# Minibinder substitutions against a Chloroflexota LysM domain-containing protein

The target is a LysM domain-containing protein from Chloroflexota.

Target sequence: MIRYLYVFILSQQMKRRDTMPKLEGDNLSAVYKKLAAEKRTEFARKVALLKTKAEHKVAAGETLSALALKYYGKSAKDYWMLIYEANKAAIGENPNVIKAGMVLKVPDLPEDMK

Starting minibinder: PLPPDRILSDEELERLVDELAREDLFFAAFLEDPEDPEGVVALMEILEGMSPRQQRNFIGFLIRRAQ

Predicted structure:
Amino acid sequence: MIRYLYVFILSQQMKRRDTMPKLEGDNLSAVYKKLAAEKRTEFARKVALLKTKAEHKVAAGETLSALALKYYGKSAKDYWMLIYEANKAAIGENPNVIKAGMVLKVPDLPEDMK
Amino acid sequence: PLPPDRILSDEELERLVDELAREDLFFAAFLEDPEDPEGVVALMEILEGMSPRQQRNFIGFLIRRAQ
């Protein structure tokens, strides 16, 4: 059973029917957004300490997950997130949108992800 | 084009899930790990674009797919 999926469904139904001010800290959507932000912040700190392994000029149709597969052999989120966080200033707020011609820094793989 | 405002079959839902995973790296992350909070946020944003009937249909499919 996907426990988080059921909790998420219940949270969304409660949010849609909420006619009262939300209480601090008890909104499940807010809990997940906070956890997501904390994970992103921790990852950004890790990436800031990494040296650049390579630079890659984005080709048309390439995605961050394809780049992670090319340089790390793995396309899972933690791997493409390394590249995103190293280049967040150039890419912006949406990792799904990278443009042909961008030059992206590919960081070294951290020891705990080898 | 925009998704139809109707209940989708399991075949149609599989195609929609595949398309969403190709277009949204965080939703793909959810399919890989339903406990990933960034993936859960992506699922929540996708659900916000659906009616309550469509949400139940989509989530029911995701549960069946994961079994």
């Amino acid at each position: 059973m996907i426990r988080y999926l059921y909790v998420f469904i219940l949270s969304q139904q409660m949010k849609r029917r909420d006619t009262m001010p939300k209480l601090e800290g008890d909104n499940l959507s807010a809990v997940y957004k906070k956890l997501a932000a904390e994970k992103r912040t921790e990852f950004a700190r890790k990436v800031a300490l990494l040296k650049t392994k390579a630079e890659h000029k984005v080709a048309a149709g390439e995605t961050l997950s394809a780049l992670a597969l090319k340089y790390y052999g793995k396309s899972a989120k933690d791997y493409w997130m390394l590249i995103y966080e190293a280049n967040k200033a150039a890419i912006g707020e949406n990792p799904n949108v990278i443009k042909a011609g961008m030059v992206l820094k590919v960081p070294d793989l951290p020891e705990d992800m080898k | 084009p925009l998704p139809p405002d109707r209940i989708l079959s399991d075949e149609e839902l599989e195609r929609l899930v595949d398309e969403l995973a190709r277009e949204d790296l965080f939703f793909a992350a959810f399919l890989e790990d339903p406990e990933d909070p960034e993936g859960v946020v992506a699922l929540m944003e996708i659900l916000e674009g659906m009616s309550p009937r469509q949400q139940r249909n989509f989530i029911g499919f995701l549960i069946r797919r994961a079994q």

All structures and binding outcomes here are computed predictions, and none has been measured.

## The binder's central helices and nearby positions

The first mutant carries F26E, with the starting design as the reference. Phe26, in binder helix 2, rests against target Lys77, Trp80, Met81 and Pro95. Computed binding goes down. The pose shifts, and Glu26 forms salt bridges with target Arg40 and Lys77 and still meets Trp80, but no longer Met81 or Pro95. Binder Glu38 also stops packing against target Lys77, and binder Ala66 leaves target Ile2. In this setting, the new charge pairs apparently do not make up for the lost packing.

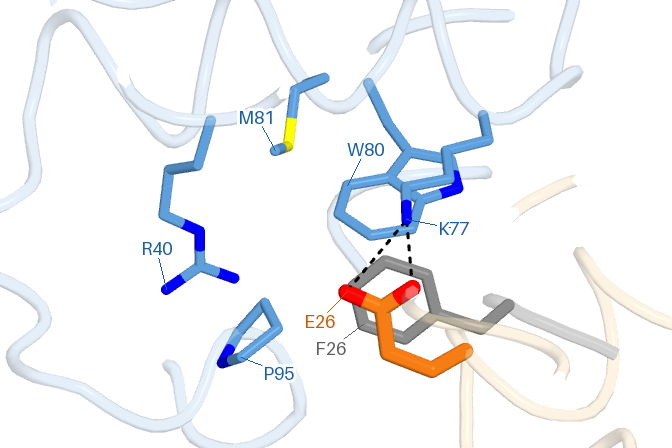
F26E beside target Arg40, Lys77, Trp80, Met81 and Pro95, with the old side chain in gray, the new one in orange and target residues in blue. In every panel, a dashed line is a polar contact in that particular model; only those that persist from model to model count as bonds in the text.

P37F and L47E come together in binder helix 3. Pro37 sits against target Leu35, Ala36 and Lys39, while Leu47 has no consistent partner. This mutant is expected to be a much weaker binder, and it has no reliable pose. A bulky ring may not fit the proline's site, or a charge may be unwelcome at 47, but the effects cannot be separated.

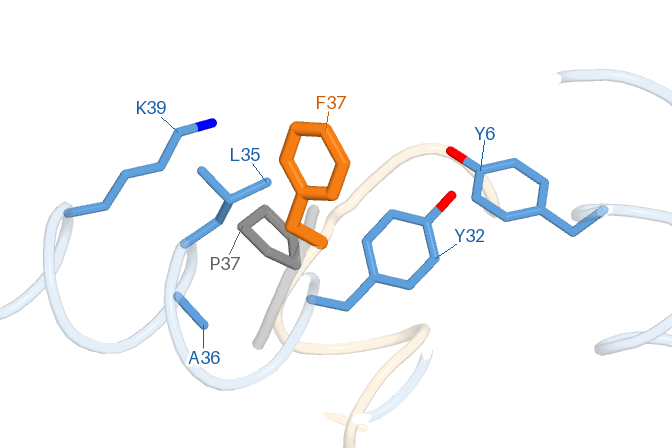
P37F with target Tyr32, Leu35, Ala36 and Lys39.

E38A changes the next residue of binder helix 3. Glu38 lies against target Ala36 and Lys77 and forms salt bridges with Arg40 and Lys77. The substitution is expected to reduce affinity sharply, and no dependable complex emerges. Alanine cannot pair with either basic side chain, which suggests that those charge pairs help hold the binder in place.

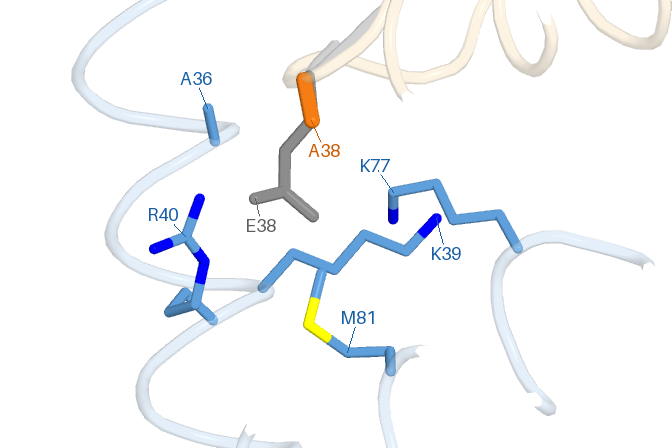
E38A laid onto the reference pose, near target Ala36, Arg40 and Lys77.

P52R falls in binder helix 4, where Pro52 makes no lasting contact with the target. Computed binding is essentially unchanged, and the starting design remains the reference. Arg52 finds no regular partner either, although the pose shifts and binder Ala66 leaves target Ile2. The position probably lies outside the working interface.

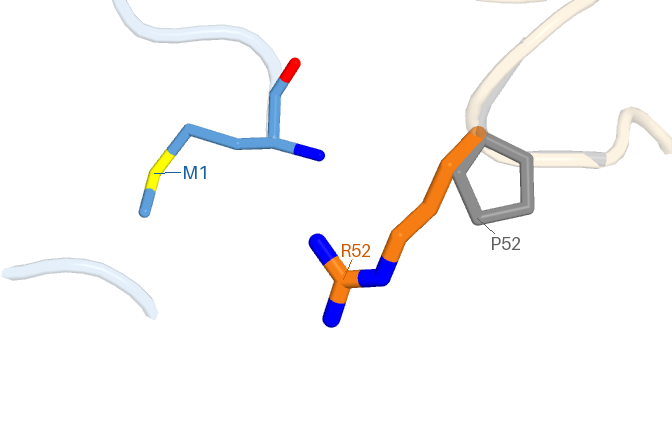
P52R and target Met1, with the old binder laid onto the new pose.

The next mutant combines V41A with P52A. Val41, in binder helix 3, lies against target Tyr32 and Lys33, whereas Pro52 is free of the target. The pair is expected to reduce affinity. Ala41 only grazes Lys33, Ala52 has no stable contact, and binder Ala66 again loses target Ile2. Since position 52 tolerates arginine, the smaller hydrophobic side chain at 41 is the likelier cause, though it is not tested alone.

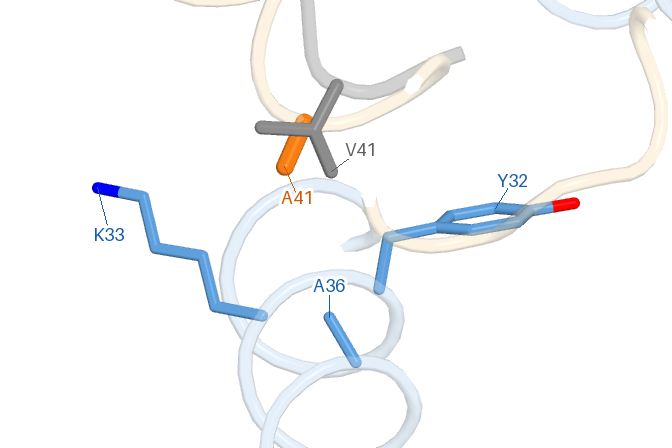
V41A with target Tyr32, Lys33 and Ala36.

E23N is paired with E38R. Glu23, in binder helix 1, just brushes target Asn96, and Glu38 is the acid paired with target Arg40 and Lys77. Computed binding goes down steeply, leaving the binder's placement uncertain. Arginine at 38 would face like charges, a plausible explanation given the alanine result, but Asn23 may contribute too.

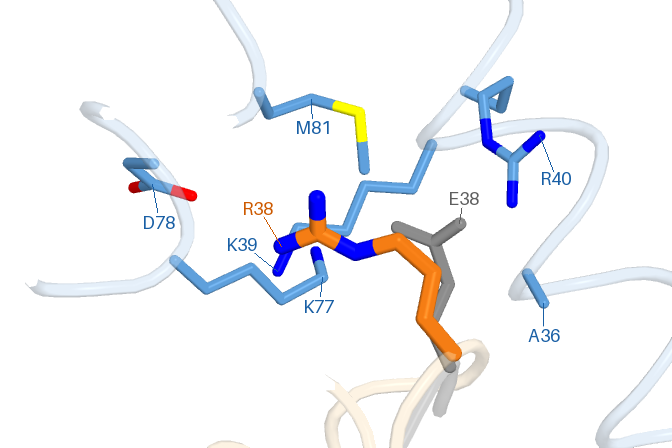
E38R laid onto the reference pose, with target Lys39, Arg40 and Lys77.

F30M and P34K alter binder helix 2 and the loop after it. Phe30 makes only glancing contact with target Leu5, and Pro34 rests on target Ile2. A much weaker binder is expected, and the prediction settles on no trustworthy pose. Losing the proline could loosen the loop, and losing the ring could disturb the binder's own packing. Neither can be singled out.

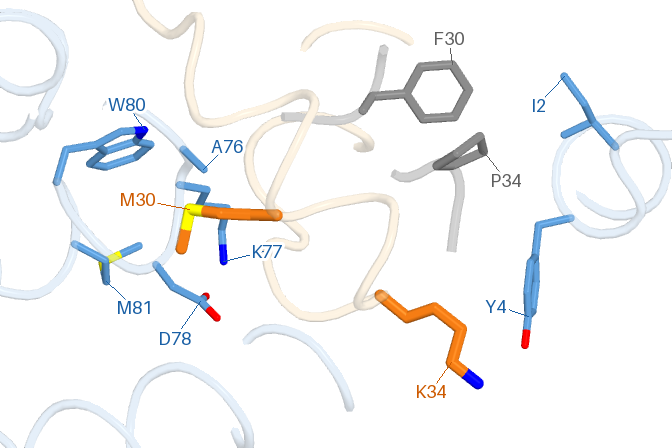
F30M and P34K laid onto the reference pose, with target Ile2, Tyr4, Lys77 and Trp80.

## The acidic stretch and its flanking helices

D36A comes with M44G. Asp36, in the binder's loop, forms salt bridges with target Lys39 and Lys77, and Met44 in helix 3 lies against target Ser29 and Tyr32. Together the substitutions are expected to reduce affinity greatly. No reliable pose remains. Either could be responsible, since one removes a complementary charge and the other swaps a hydrophobic side chain for glycine, which tends to destabilize helices.

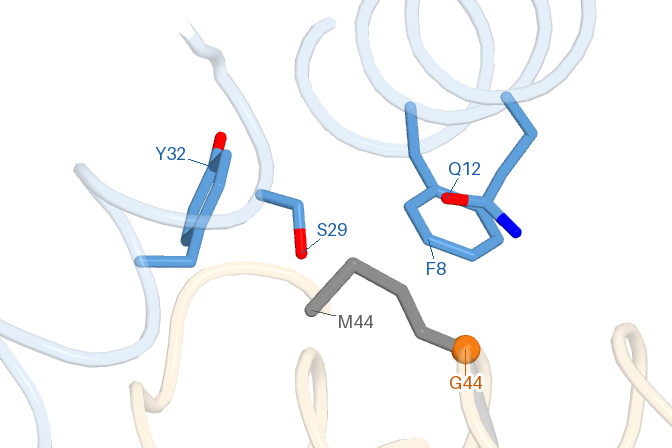
M44G laid onto the reference pose, near target Ser29 and Tyr32.

E38D shortens by one methylene the binder residue that touches target Ala36 and pairs with Arg40 and Lys77. Computed binding goes up, and this mutant becomes the reference. Asp38 keeps its salt bridges and still lies against Lys77, although the Ala36 contact goes, as does that of binder Ala66 with target Ile2. Alongside the alanine and arginine mutants, this points to negative charge as the key property. The shorter acid may hold that charge in place with less flexibility to give up on binding.

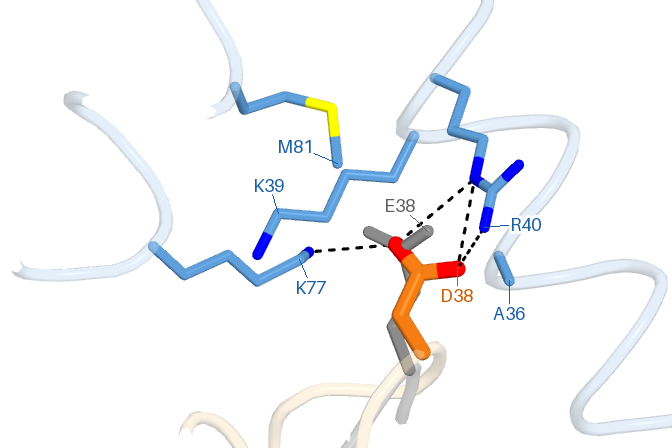
E38D with target Ala36, Arg40 and Lys77.

L25Q is made on the new reference. Leu25, in binder helix 2, nestles among target Leu64, Trp80, Pro95 and Asn96, and its backbone hydrogen-bonds to Asn96. The mutant is expected to be a weaker binder. Gln25 keeps that bond and the Trp80 contact, and adds hydrogen bonds to the Ser65 side chain and the backbones of Ser65 and Pro95. These probably fail to replace leucine's nonpolar fit, especially as a polar group must shed water to make them.

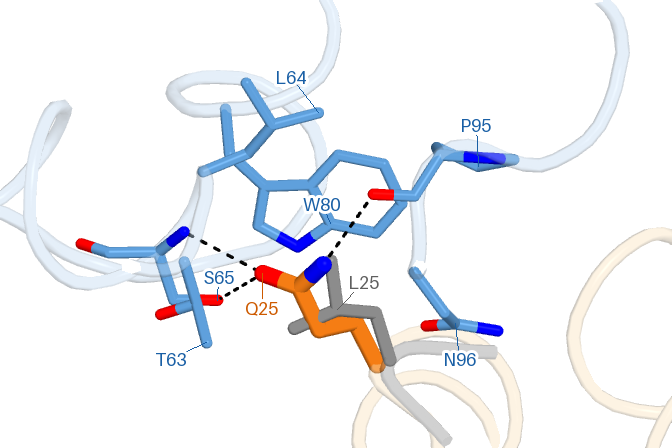
L25Q among target Leu64, Ser65, Trp80, Pro95 and Asn96.

E23P and M44W are tested together. Binder Glu23 hardly reaches target Asn96, while binder Met44 now lies along target Leu28, Ser29 and Tyr32. Computed binding goes down by a wide margin. In a shifted pose, the Pro23 backbone hydrogen-bonds to target Trp80, and Trp44 trades Tyr32 for packing and a hydrogen bond with target Tyr6. Binder Leu25 loses its hold on target Trp80 and Asn96. Either the large indole or a proline in helix 1 could be displacing the binder, apparently at a cost greater than the new contacts return.

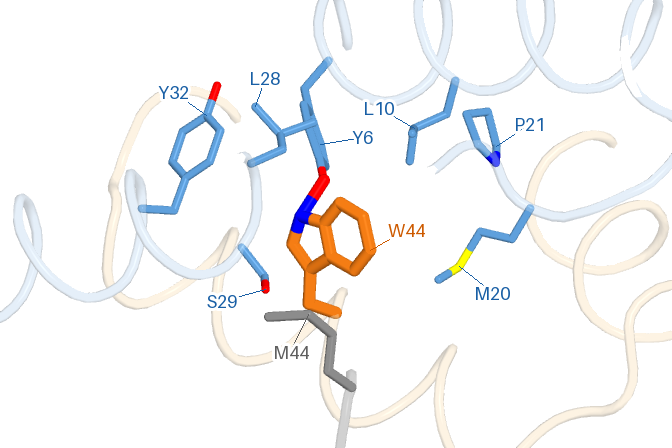
M44W with target Tyr6, Leu28, Ser29 and Tyr32.

P34Q changes the binder's loop proline, which has no persistent target contact in this reference. It is expected to reduce affinity severely, and the complex cannot be placed with confidence. Contacts do not explain this. Proline restricts the backbone and may shape the loop that presents binder Asp36 and Asp38, which would also fit the earlier mutant containing P34K.

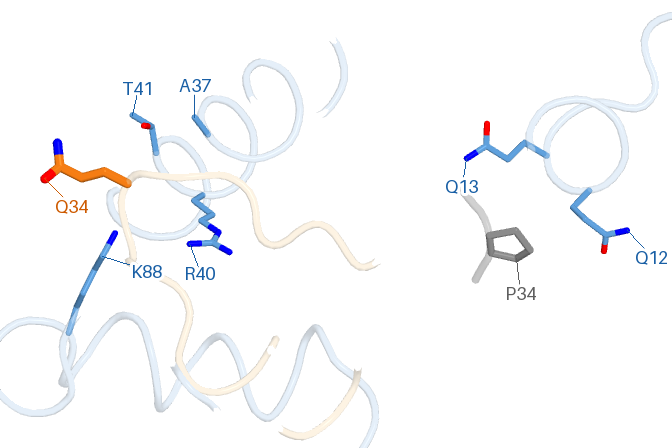
P34Q laid onto the reference pose, with target Gln12, Gln13 and Arg40.

E32K reverses a charge in binder helix 2, where Glu32 touches target Ala76. The result is expected to be a weaker binder. Lys32 has no settled partner and the pose moves, so that binder Leu25 no longer packs against target Asn96, nor binder Phe26 against target Met81. A positive charge is probably a poor match so near target Lys77.

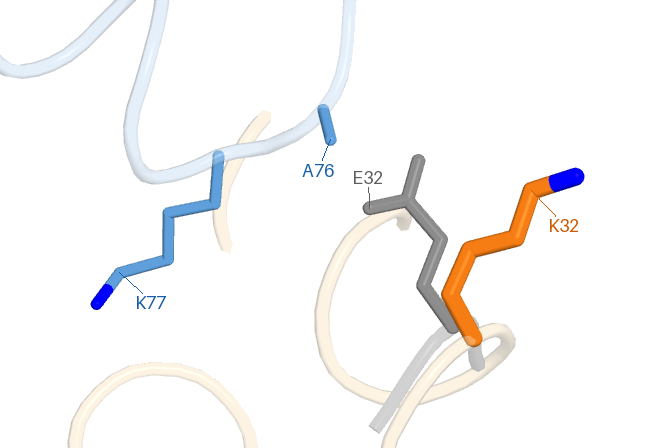
E32K next to target Ala76 and Lys77.

D36S replaces the binder's loop aspartate, the partner of target Lys39 and Lys77. Computed binding goes down dramatically, with no credible pose. Serine is small and polar but neutral, so the charge seems to be what this site needs. The result also suggests that losing Asp36 could have been enough to explain the D36A and M44G mutant.

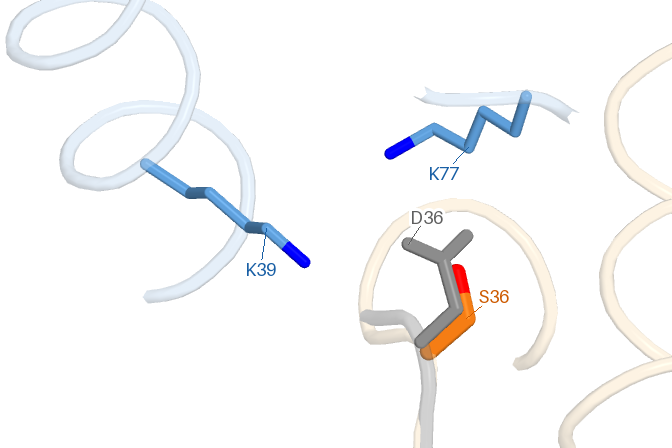
D36S laid onto the reference pose, with target Lys39 and Lys77.

## Helices 2, 3 and 4 of the binder

A29L is combined with L62K. Ala29, in binder helix 2, sits against target Lys77, and Leu62 in helix 4 has no regular target contact. This mutant is expected to be a far weaker binder and yields no dependable complex. Leucine might crowd Lys77, or lysine might disrupt hydrophobic packing around helix 4. The pair does not show which matters.

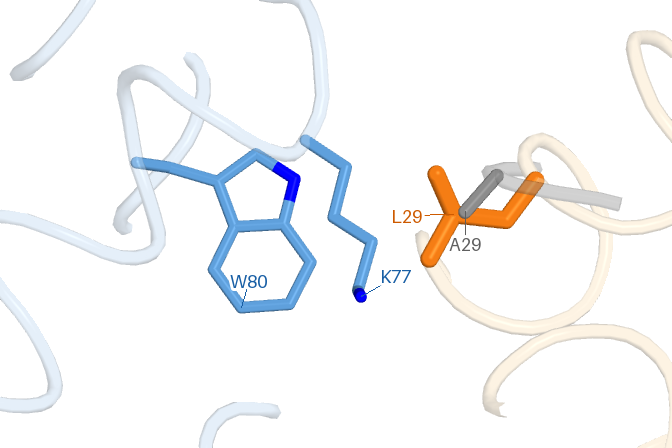
A29L laid onto the reference pose, beside target Lys77 and Trp80.

L25P and F30L both lie in binder helix 2. Leu25 occupies the site formed by target Leu64, Trp80, Pro95 and Asn96, while Phe30 has no stable partner in this reference. The substitutions are expected to reduce affinity substantially. Pro25 still meets Trp80 and Asn96 but loses Leu64, Pro95 and the backbone hydrogen bond. As the pose shifts, binder Leu30 and Pro34 reach target Phe8 and binder Val40 reaches target Leu5. However, binder Met44 leaves target Leu28, and binder Glu35 approaches the like charge of target Asp18. Proline's poorer fit and lack of a backbone NH are plausible causes, though F30L may share responsibility.

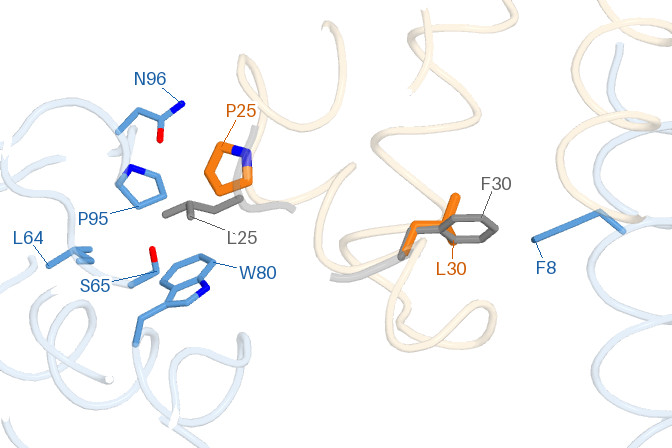
L25P and F30L with target Phe8, Leu64, Trp80, Pro95 and Asn96.

L25F puts an aromatic ring in place of the same binder leucine, amid target Leu64, Trp80, Pro95 and Asn96. Computed binding goes down a long way. Phe25 keeps Trp80, Asn96 and the backbone hydrogen bond, but in the altered pose it touches target Thr63 instead of Leu64 and Pro95. Taken with the glutamine and proline mutants, this suggests that the site selects for leucine's shape as well as its hydrophobicity.

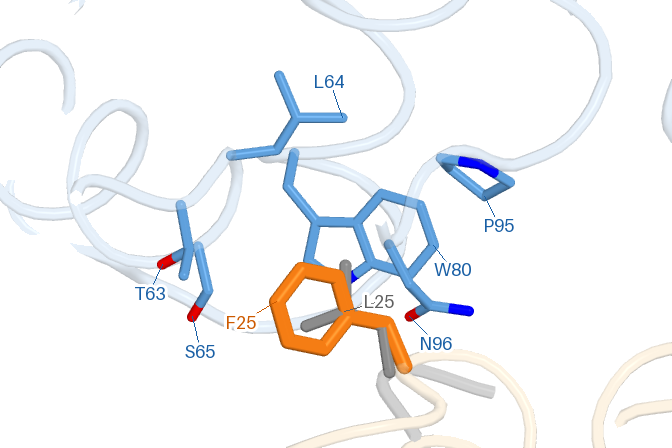
L25F among target Thr63, Leu64, Trp80, Pro95 and Asn96.

R56V lies in binder helix 4, where Arg56 does not consistently touch the target. It is expected to reduce affinity. Val56 has no lasting contact either, so the interface offers no direct explanation. Beta-branched valine is less suited to a helix than arginine, which may be the cost.

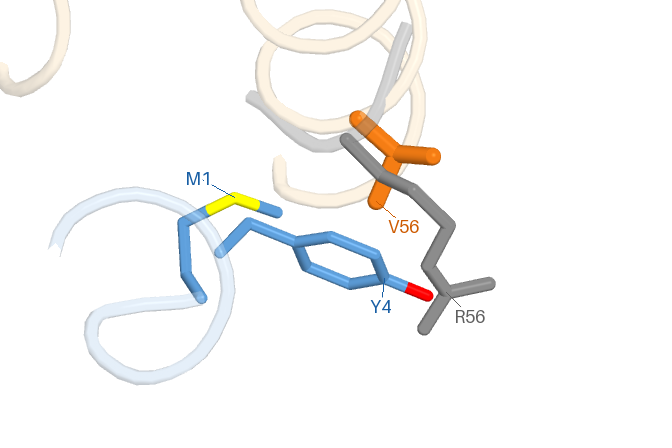
R56V with target Met1 and Tyr4.

F26E and V41L are made together on the reference carrying Asp38. Binder Phe26 here touches target Arg40, Lys77, Trp80, Met81 and Pro95, and binder Val41 lies against target Tyr32 and Lys33. This mutant is expected to be a stronger binder and becomes the reference. The pose shifts, with Glu26 forming a salt bridge to Lys77 while staying against Trp80. Leu41 keeps valine's partners and may fill the space better. Binder Asp38 stops packing against Lys77 but retains the salt bridge. F26E alone lowered computed binding in the starting design, so its value may depend on Leu41 or Asp38, or Leu41 may outweigh its cost. No mutant separates these possibilities.

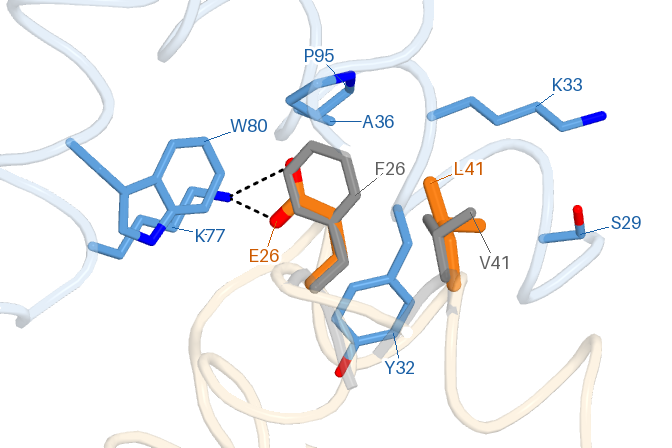
F26E and V41L with target Tyr32, Lys33, Lys77 and Trp80.

## The interface as a whole

The best design carries E38D, F26E and V41L. Its interface is confidently predicted, and it is expected to be a much stronger binder than the starting design.

Final minibinder: PLPPDRILSDEELERLVDELAREDLEFAAFLEDPEDPDGVLALMEILEGMSPRQQRNFIGFLIRRAQ

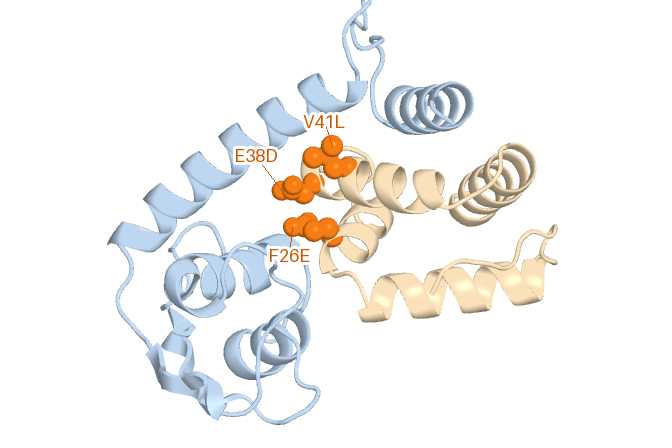
The whole final complex, with the target in pale blue, the binder in pale orange and the side chains that differ from the start as orange spheres.

The predictions favor acidic side chains facing the target's basic patch of Lys39, Arg40 and Lys77. Binder Asp36 and Asp38 are central, with aspartate preferred to glutamate at 38. Glutamate is favored over lysine at binder position 32, which in the final complex hydrogen-bonds to the backbone of target Lys77. Binder Glu26 also pairs with Lys77, but is supported only alongside Asp38 and Leu41.

On either side of this patch, the predictions favor well-fitted nonpolar residues. Leucine is the best residue tried at binder position 25, against target Trp80, Pro95 and Asn96. Binder Pro37, Val40, Leu41 and Met44 cover the target helix running from Leu28 to Lys39, although their individual contributions are not isolated. In the final pose, binder Phe30, Leu43, Leu47, Ile59, Leu62 and Ile63 also meet the hydrophobic face formed by target Tyr4, Leu5 and Phe8.

The predictions argue against neutralizing or reversing the acids, placing a polar or aromatic side chain at 25 and, less directly, shrinking 41. They also favor keeping binder Pro34 and Arg56, which matter even in a reference where neither has a regular target partner. Only binder position 52 takes a substitution with little change in computed binding.